User: The target is transcriptional regulatory protein tcrA from Sphingobacterium.

Target sequence: MIEKSKKERKMFRIILVDDDKISSFLLEKMLEYLKMGNVFEKFLNGSEFLNWLDLQQDHDHSYLVFLDIMMPIMDGWEVMEGLKRHRLCKRVSVIMVSSSLSPSDRKMAMENGMVLEYLTKPVRLNELERLRTFLG

Starting minibinder sequence: NKSSAGLNPEEKEELKKIFDRFFSALKDILITQTKSEKIKEKIRKDMEELKKRQFEKIEAGEADAEEDLKKIIDDALEKYFNL

Computed backbone of the complex, before any changes:
């Protein structure tokens, strides 16, 4: 009996949340260069990202979110609190991006089960490439 | 607006500020990829030259911000990330 094709893998949707358009643009191009995927959506603040996520349908997609910590209006820590209570929390994985070199900030970020990695700016090519292991 | 052809002088100056920040950010990323001071200095020189050329394109009404940014970073990634 011929087996049907394997189940299609869930598409990771890459999301960038960063109030700096230049930073987002550069990260998007680096990910494309590394062939790690196209950015699906970009948000300039955490509130707009969380509102957008509220509108998404369950069960079809996983989200990989590059989340800047230092943002006006709603910072990355506040976004993480919102994500913890969100109905899609199990579908979201986060890469924290920060200018902070503080070990305590890294430790706090990595204690959250949704956080896969903590990157400091400027983001290095080899650090991005290592994230490929999370994408499969 | 994709082209600088319709921009007044104030709008051209704002576009130059965007490219100035872009070239500064791109330089910082590229410099972290190498320990060679010779290569770092080449990156600094090349980014300054590209910025000057981009400012001339903006003034002449020949810049297309989206296409120009894509080409600049694609070229830089090919040239410097394969070092």
């Amino acid at each position: 009996m011929i087996e049907k094709s394997k189940k299609e893998r869930k598409m990771f949707r890459i999301i960038l949340v960063d109030d700096d358009k230049i930073s987002s643009f550069l990260l998007e191009k680096m990910l494309e260069y590394l062939k790690m995927g196209n950015v699906f959506e970009k948000f300039l603040n955490g509130s707009e990202f969380l509102n957008w996520l509220d509108l998404q349908q369950d069960h079809d997609h996983s989200y990989l979110v590059f989340l800047d910590i230092m943002m006006p209006i709603m910072d990355g820590w506040e976004v993480m609190e919102g994500l913890k209570r969100h109905r899609l929390c199990k579908r979201v994985s986060v890469i924290m991006v920060s200018s902070s070199l503080s070990p305590s900030d890294r430790k706090m970020a990595m204690e959250n089960g949704m956080v896969l990695e903590y990157l400091t700016k400027p983001v290095r090519l080899n650090e991005l490439e290592r994230l490929r292991t999370f994408l499969g | 607006n994709k082209s600088s052809a319709g921009l007044n002088p104030e709008e051209k100056e704002e576009l130059k500020k965007i490219f100035d920040r872009f070239f500064s950010a791109l330089k910082d990323i590229l410099i972290t990829q190498t320990k060679s001071e010779k290569i770092k200095e080449k990156i600094r020189k090349d980014m300054e030259e590209l910025k000057k050329r981009q400012f001339e394109k903006i003034e002449a009404g020949e810049a297309d911000a989206e296409e120009d940014l894509k080409k600049i970073i694609d070229d830089a990634l090919e040239k410097y990330f394969n070092l």

Model: All structures here are computer models, and the effects on binding are predicted from them rather than measured.

User: Would ordering A25M, in the binder's first helix, give me a better binder than I have now?

Model: Yes, a far better binder is predicted. A25 only grazes target I22 and L26, whereas methionine rests against both and also reaches target S23. The longer, flexible side chain probably fills space that alanine leaves empty. This variant becomes the parent, the design on which the next mutation is made.

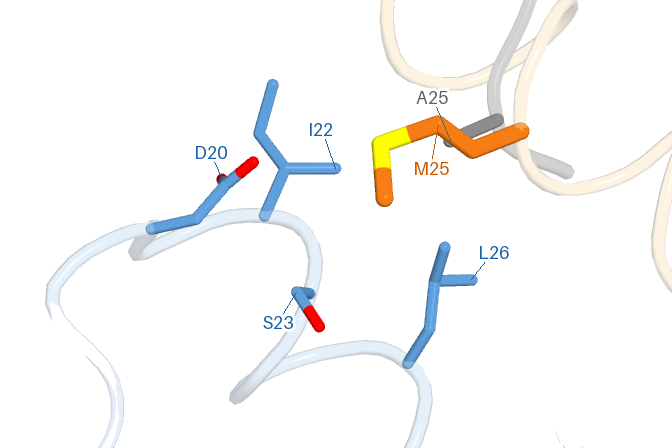
A25M beside target D20, I22, S23 and L26, with the old side chain in gray, the new one in orange and target residues in blue. Dashes in these pictures mark polar contacts in a single prediction; some don't hold up in repeat predictions, and the text doesn't count them.

User: In which direction does Q33N, further along that helix, push binding?

Model: Nowhere; predicted binding stays about level. Q33 lies against target L125. Asparagine keeps that contact, touches target R124 and hydrogen-bonds to the backbone of V123 and L125. Next door, binder T32 gains contact with target P122 and a backbone hydrogen bond to R124. The contacts do not explain why these additions bring no benefit. The parent keeps Q33.

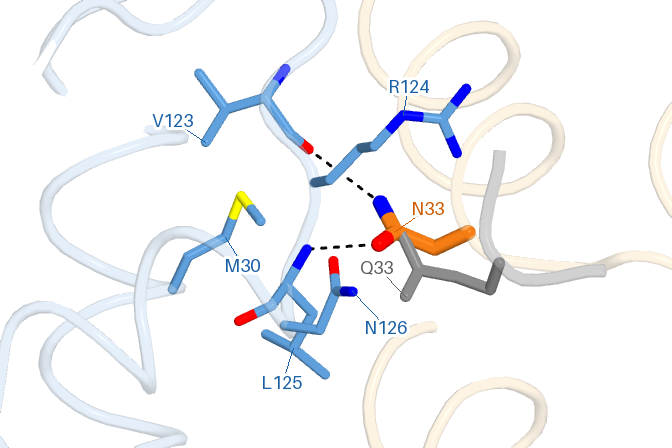
Q33N with target M30, V123, R124, L125 and N126.

User: Predict the outcome of K70W, in helix 3, on complex formation with the target.

Model: Complex formation is predicted to be disfavoured. K70 brushes target F25, while tryptophan leans on target K29 instead. A bulky ring may suit this peripheral position less well than a flexible, charged side chain that is comfortable in water. K70 stays.

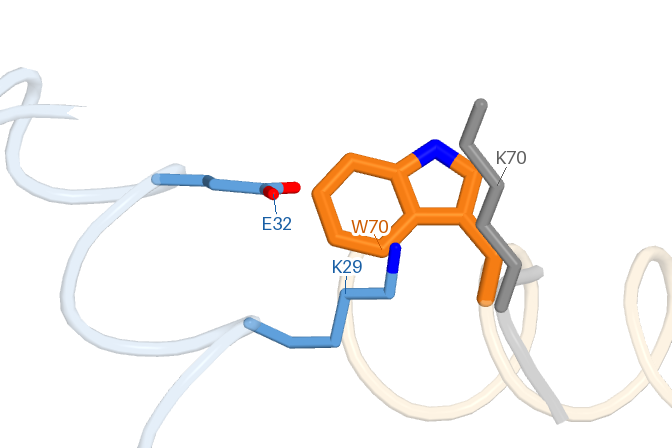
K70W with target K29 and E32.

User: Should I expect L26Y, in the binder's helix 1, to leave binding intact, or change it?

Model: Expect a change for the worse. Binder L26 makes only glancing contact with the target's own L26. Tyrosine sits more fully against it, but binder F22 loses contact with target F25. The larger ring may win its place by disturbing the packing nearby, and the parent retains leucine.

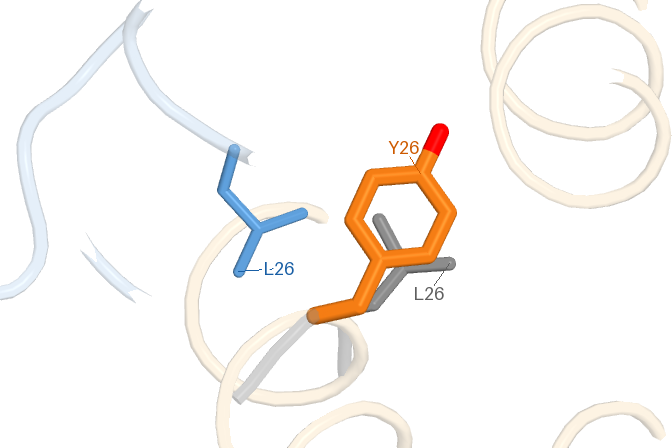
Binder mutation L26Y with target L26.

User: Could F22M, a turn earlier, give the binder a tighter hold on the target?

Model: No, the modelled hold is looser. F22 spans target I22, F25 and L26, while methionine reaches only I22. Both side chains are hydrophobic, but the broad, rigid ring seems to cover this patch better than a slender chain. F22 is kept.

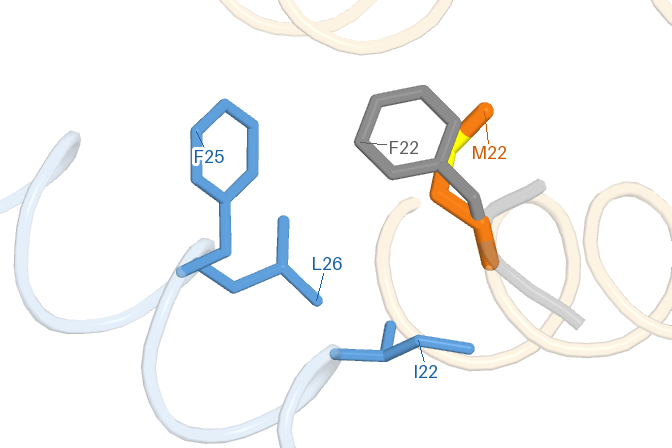
F22M with target I22, F25 and L26.

User: Would D28V, in helix 1, give me a better binder than the parent?

Model: No, it is predicted to be a worse binder. Aspartate and valine both lie against target P122, so the contacts offer no explanation. Valine's modest tendency to form helices, or the loss of a surface charge, could contribute. D28 remains.

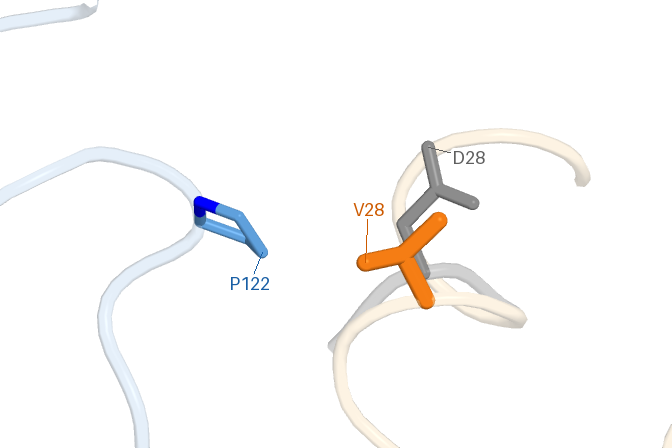
D28V with target P122.

User: Which way does I29Y, at the neighbouring position, push binding?

Model: Sharply downward, in the prediction. I29 nestles against target L26 and M30. Tyrosine keeps these and extends to target P122 and V123. Binder Q33 also gains contact with target R124 and a hydrogen bond to the L125 backbone, and binder D74 forms a salt bridge with target K29. However, binder F22 comes away from target F25 and L26. Tyrosine is probably too large for this central site, upsetting hydrophobic packing that the added contacts cannot replace. The parent keeps I29.

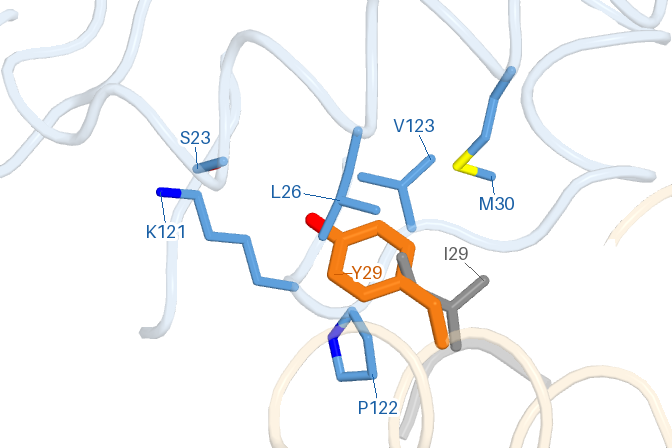
I29Y with target S23, L26, M30, K121, P122 and V123.

User: What do you predict for complex formation with Q33T, in helix 1?

Model: It is predicted to be essentially unaffected. Glutamine's contact with target L125 disappears, and threonine finds no lasting partner. That suggests the contact contributes little in this parent, which stays unchanged.

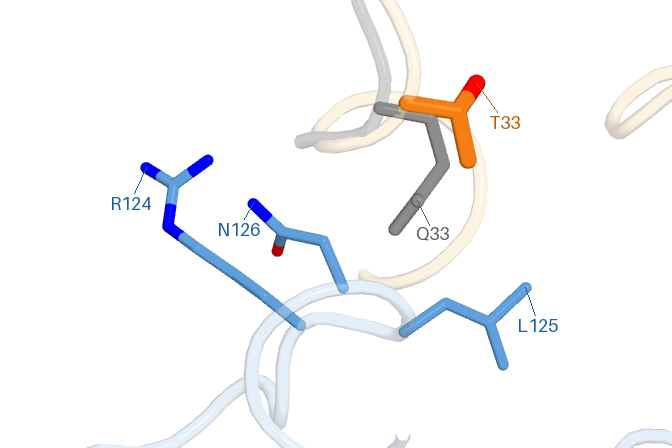
Q33T with target R124, L125 and N126.

User: Should I expect T32I, just before it, to preserve binding or change it?

Model: Expect it to change for the better. T32 touches target R124. Isoleucine also covers target P122, and its backbone hydrogen-bonds to R124. Binder Q33 now meets R124 as well and hydrogen-bonds to the backbone of target V123 and L125, although binder D28 loses touch with P122. A more hydrophobic side chain against the proline ring plausibly seats the helix along this target loop. T32I joins A25M in the parent.

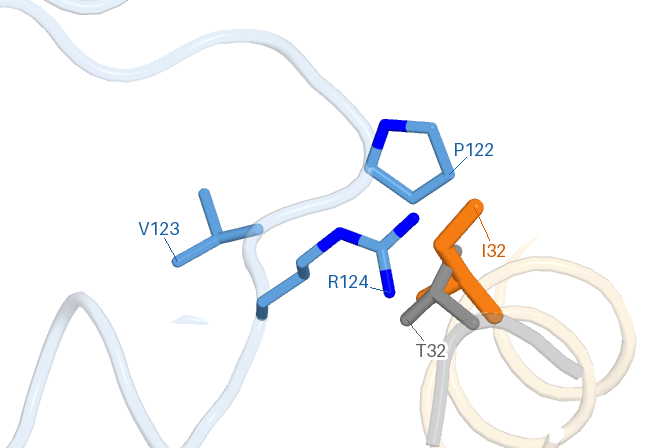
T32I with target P122, V123 and R124.

User: Could I73W, in helix 3, tighten the binder's hold?

Model: No, the predicted hold stays similar. I73 contacts target F25, L26 and K29, and tryptophan shifts that footprint to L26, K29 and M30. Binder D28 regains target P122, while binder Q33 stops resting against target R124. The gains and losses appear to cancel, so this step leaves I73 in place.

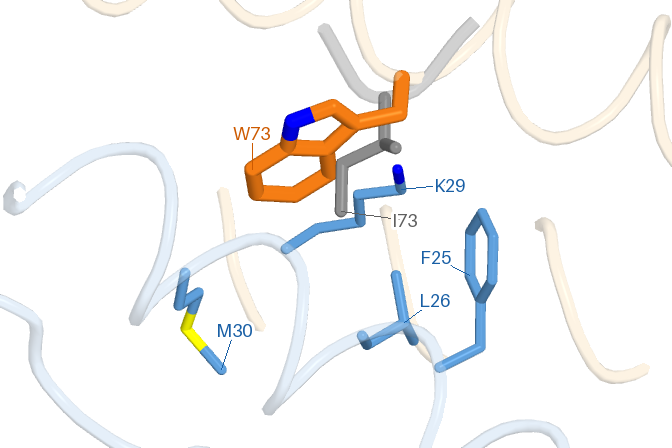
I73W with target F25, L26, K29 and M30.

User: Would ordering I32L, back in helix 1, get me a better binder?

Model: No, the prediction is a worse binder. Leucine still touches target P122 and R124, and binder D28 regains P122. But the backbone hydrogen bond to R124 is gone, as is the bond from binder Q33 to the target V123 backbone. Since leucine and isoleucine are similarly hydrophobic, the position of the branch probably matters for aligning the helix with the loop. I32 is retained.

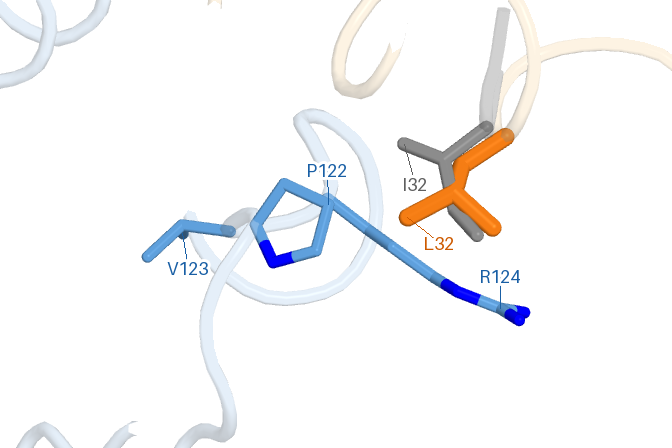
I32L with target P122, V123 and R124.

User: In which direction does the adjacent mutation Q33V move binding?

Model: Steeply downward, as computed. In this parent, Q33 lies against target R124 and L125 and hydrogen-bonds to the backbone of V123 and L125. With valine, the model gives no reliable bound arrangement, so its contacts are unknown. Valine's side chain cannot make those hydrogen bonds, which may be the cause. The similarly shaped but polar threonine is tolerated, though in the earlier parent with T32, so the comparison is imperfect. Q33 stays.

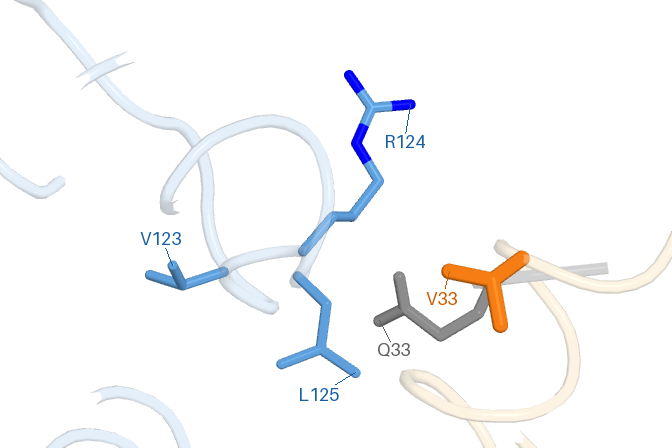
Q33V with target V123, R124 and L125.

User: Predict how L77F, in helix 3, affects complex formation.

Model: Complex formation is predicted to be favoured. L77 reaches only target Y33, while phenylalanine lies across K29, M30 and Y33. Its ring likely suits the surface formed by methionine, tyrosine and the carbon stem of lysine. Elsewhere, binder N82 gains a hydrogen bond to target Y33 and binder D28 returns to target P122, while binder F22 loses target F25. L77F is carried into the parent.

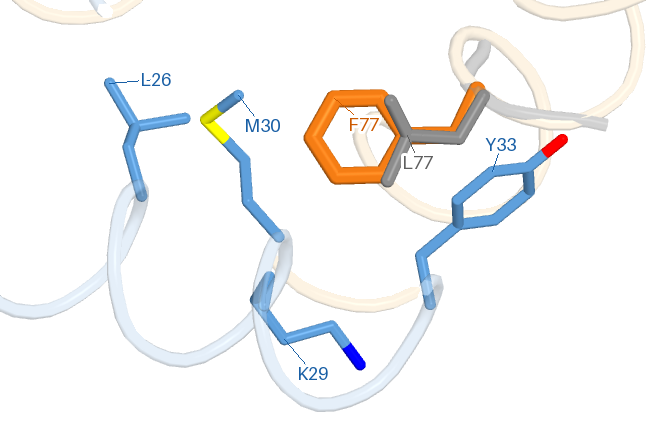
L77F with target L26, K29, M30 and Y33.

User: Should I expect D28W, in helix 1, to leave binding intact or alter it?

Model: Expect it to alter binding for the worse. D28 rests on target P122, but tryptophan hardly meets it despite its size. The ring apparently finds no useful surface here. As with valine, replacing the small, charged residue with a hydrophobic one does not pay, and the parent keeps D28.

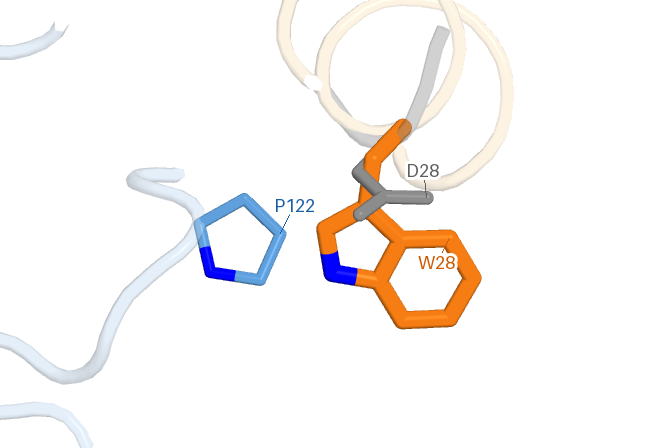
D28W with target P122.

User: Could I32H, a turn further on, give a tighter hold?

Model: No, a looser hold is predicted. Histidine maintains contact with target P122 and R124 but, like leucine, lacks the backbone hydrogen bond to R124. In helix 3, binder K70 leaves target F25, and the salt bridge between binder D74 and target K29 breaks. A flat, polar ring may seat the whole binder differently. I32 remains.

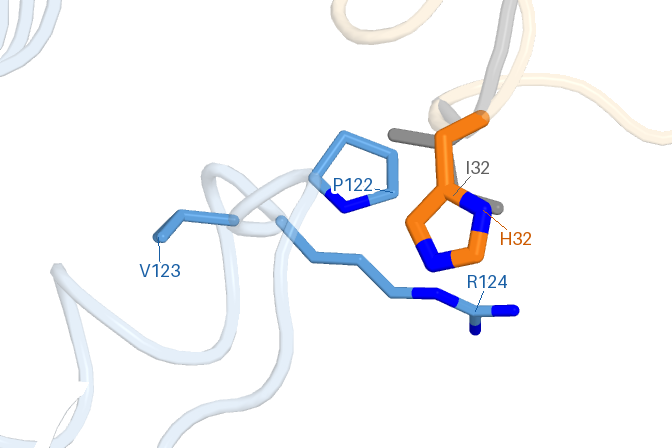
I32H with target P122, V123 and R124.

User: Would ordering M25Q, in helix 1, improve on the binder I have now?

Model: No, it is predicted to be an equivalent binder. M25 lies against target I22, S23 and L26. Glutamine keeps I22 and gives up L26, while hydrogen-bonding to target D20 and the S23 backbone. These bonds may offset the lost packing, which suggests that reach matters more here than hydrophobicity alone. The parent stays with M25.

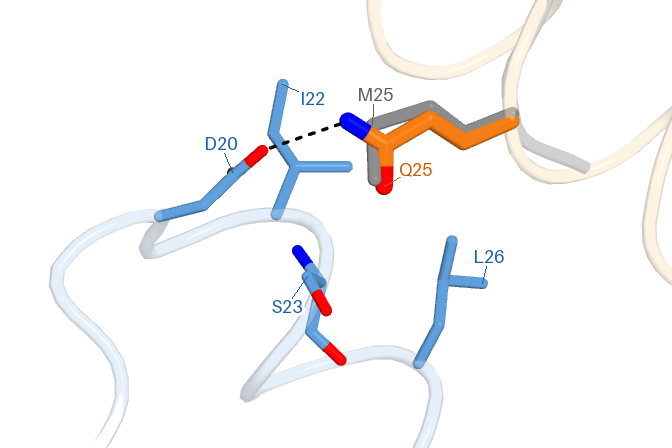
M25Q with target D20, I22, S23 and L26.

User: In which direction does F77N, in helix 3, push binding?

Model: Downward, by a large predicted margin. Asparagine retains target Y33 but loses the ring's contacts with K29 and M30. Binder Q33 no longer rests against target R124, binder K70 leaves target F25, and binder D74 loses its salt bridge to target K29. A short, polar side chain probably leaves this hydrophobic surface poorly covered. F77 is kept.

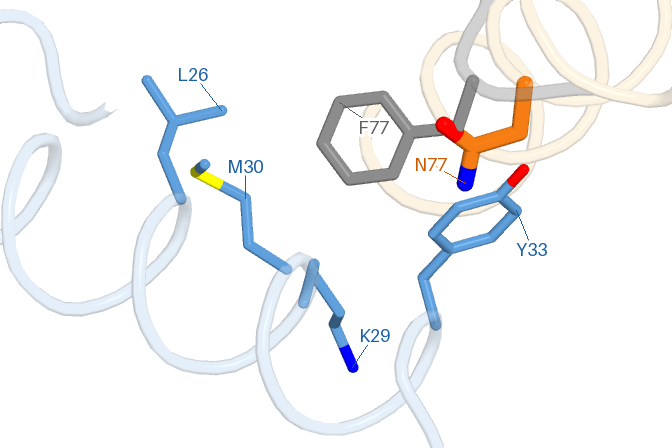
F77N with target L26, K29, M30 and Y33.

User: Which design ranks highest across these steps?

Model: The one carrying A25M, T32I and L77F. It is predicted to bind far better than the start, and its interface is modelled with confidence.

Its sequence: NKSSAGLNPEEKEELKKIFDRFFSMLKDILIIQTKSEKIKEKIRKDMEELKKRQFEKIEAGEADAEEDLKKIIDDAFEKYFNL

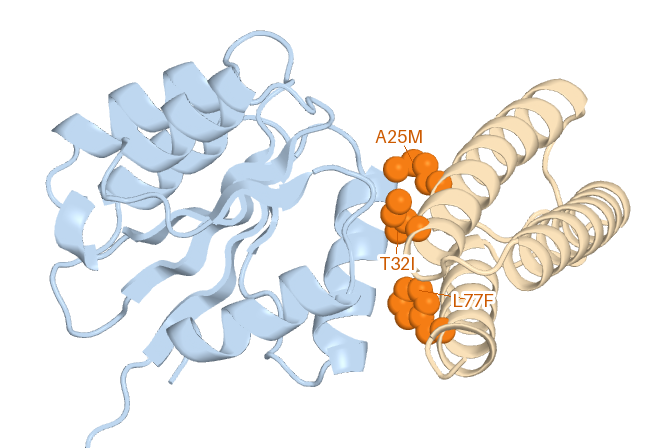
The whole final complex, with the target in pale blue, the binder in pale orange and the side chains that differ from the start as orange spheres.

User: What does this target want from a binder?

Model: The predictions favour well-fitted side chains over the target's helical patch of I22, F25, L26, M30 and Y33. In the binder's helix 1, that means phenylalanine at 22, a long side chain such as methionine or glutamine at 25, and compact isoleucine at 29. In helix 3, position 73 accepts isoleucine or tryptophan, and 77 does best with phenylalanine. Along the target loop from P122 to R124, they favour isoleucine at binder position 32, beside a polar residue at 33 that can hydrogen-bond to the target backbone.

Around these, binder R21 and D74 form salt bridges with target D20 and K29 respectively, binder L69 meets target F25, and binder F81 and N82 engage target Y33, though no mutation tests their importance.

The predictions argue against tyrosine at binder positions 26 and 29, tryptophan at 70, and valine or tryptophan in place of D28. They also disfavour methionine at 22, leucine or histidine at 32, valine at 33 and asparagine at 77. Extra bulk seems to help where it reaches uncovered target surface and still fits among its neighbours.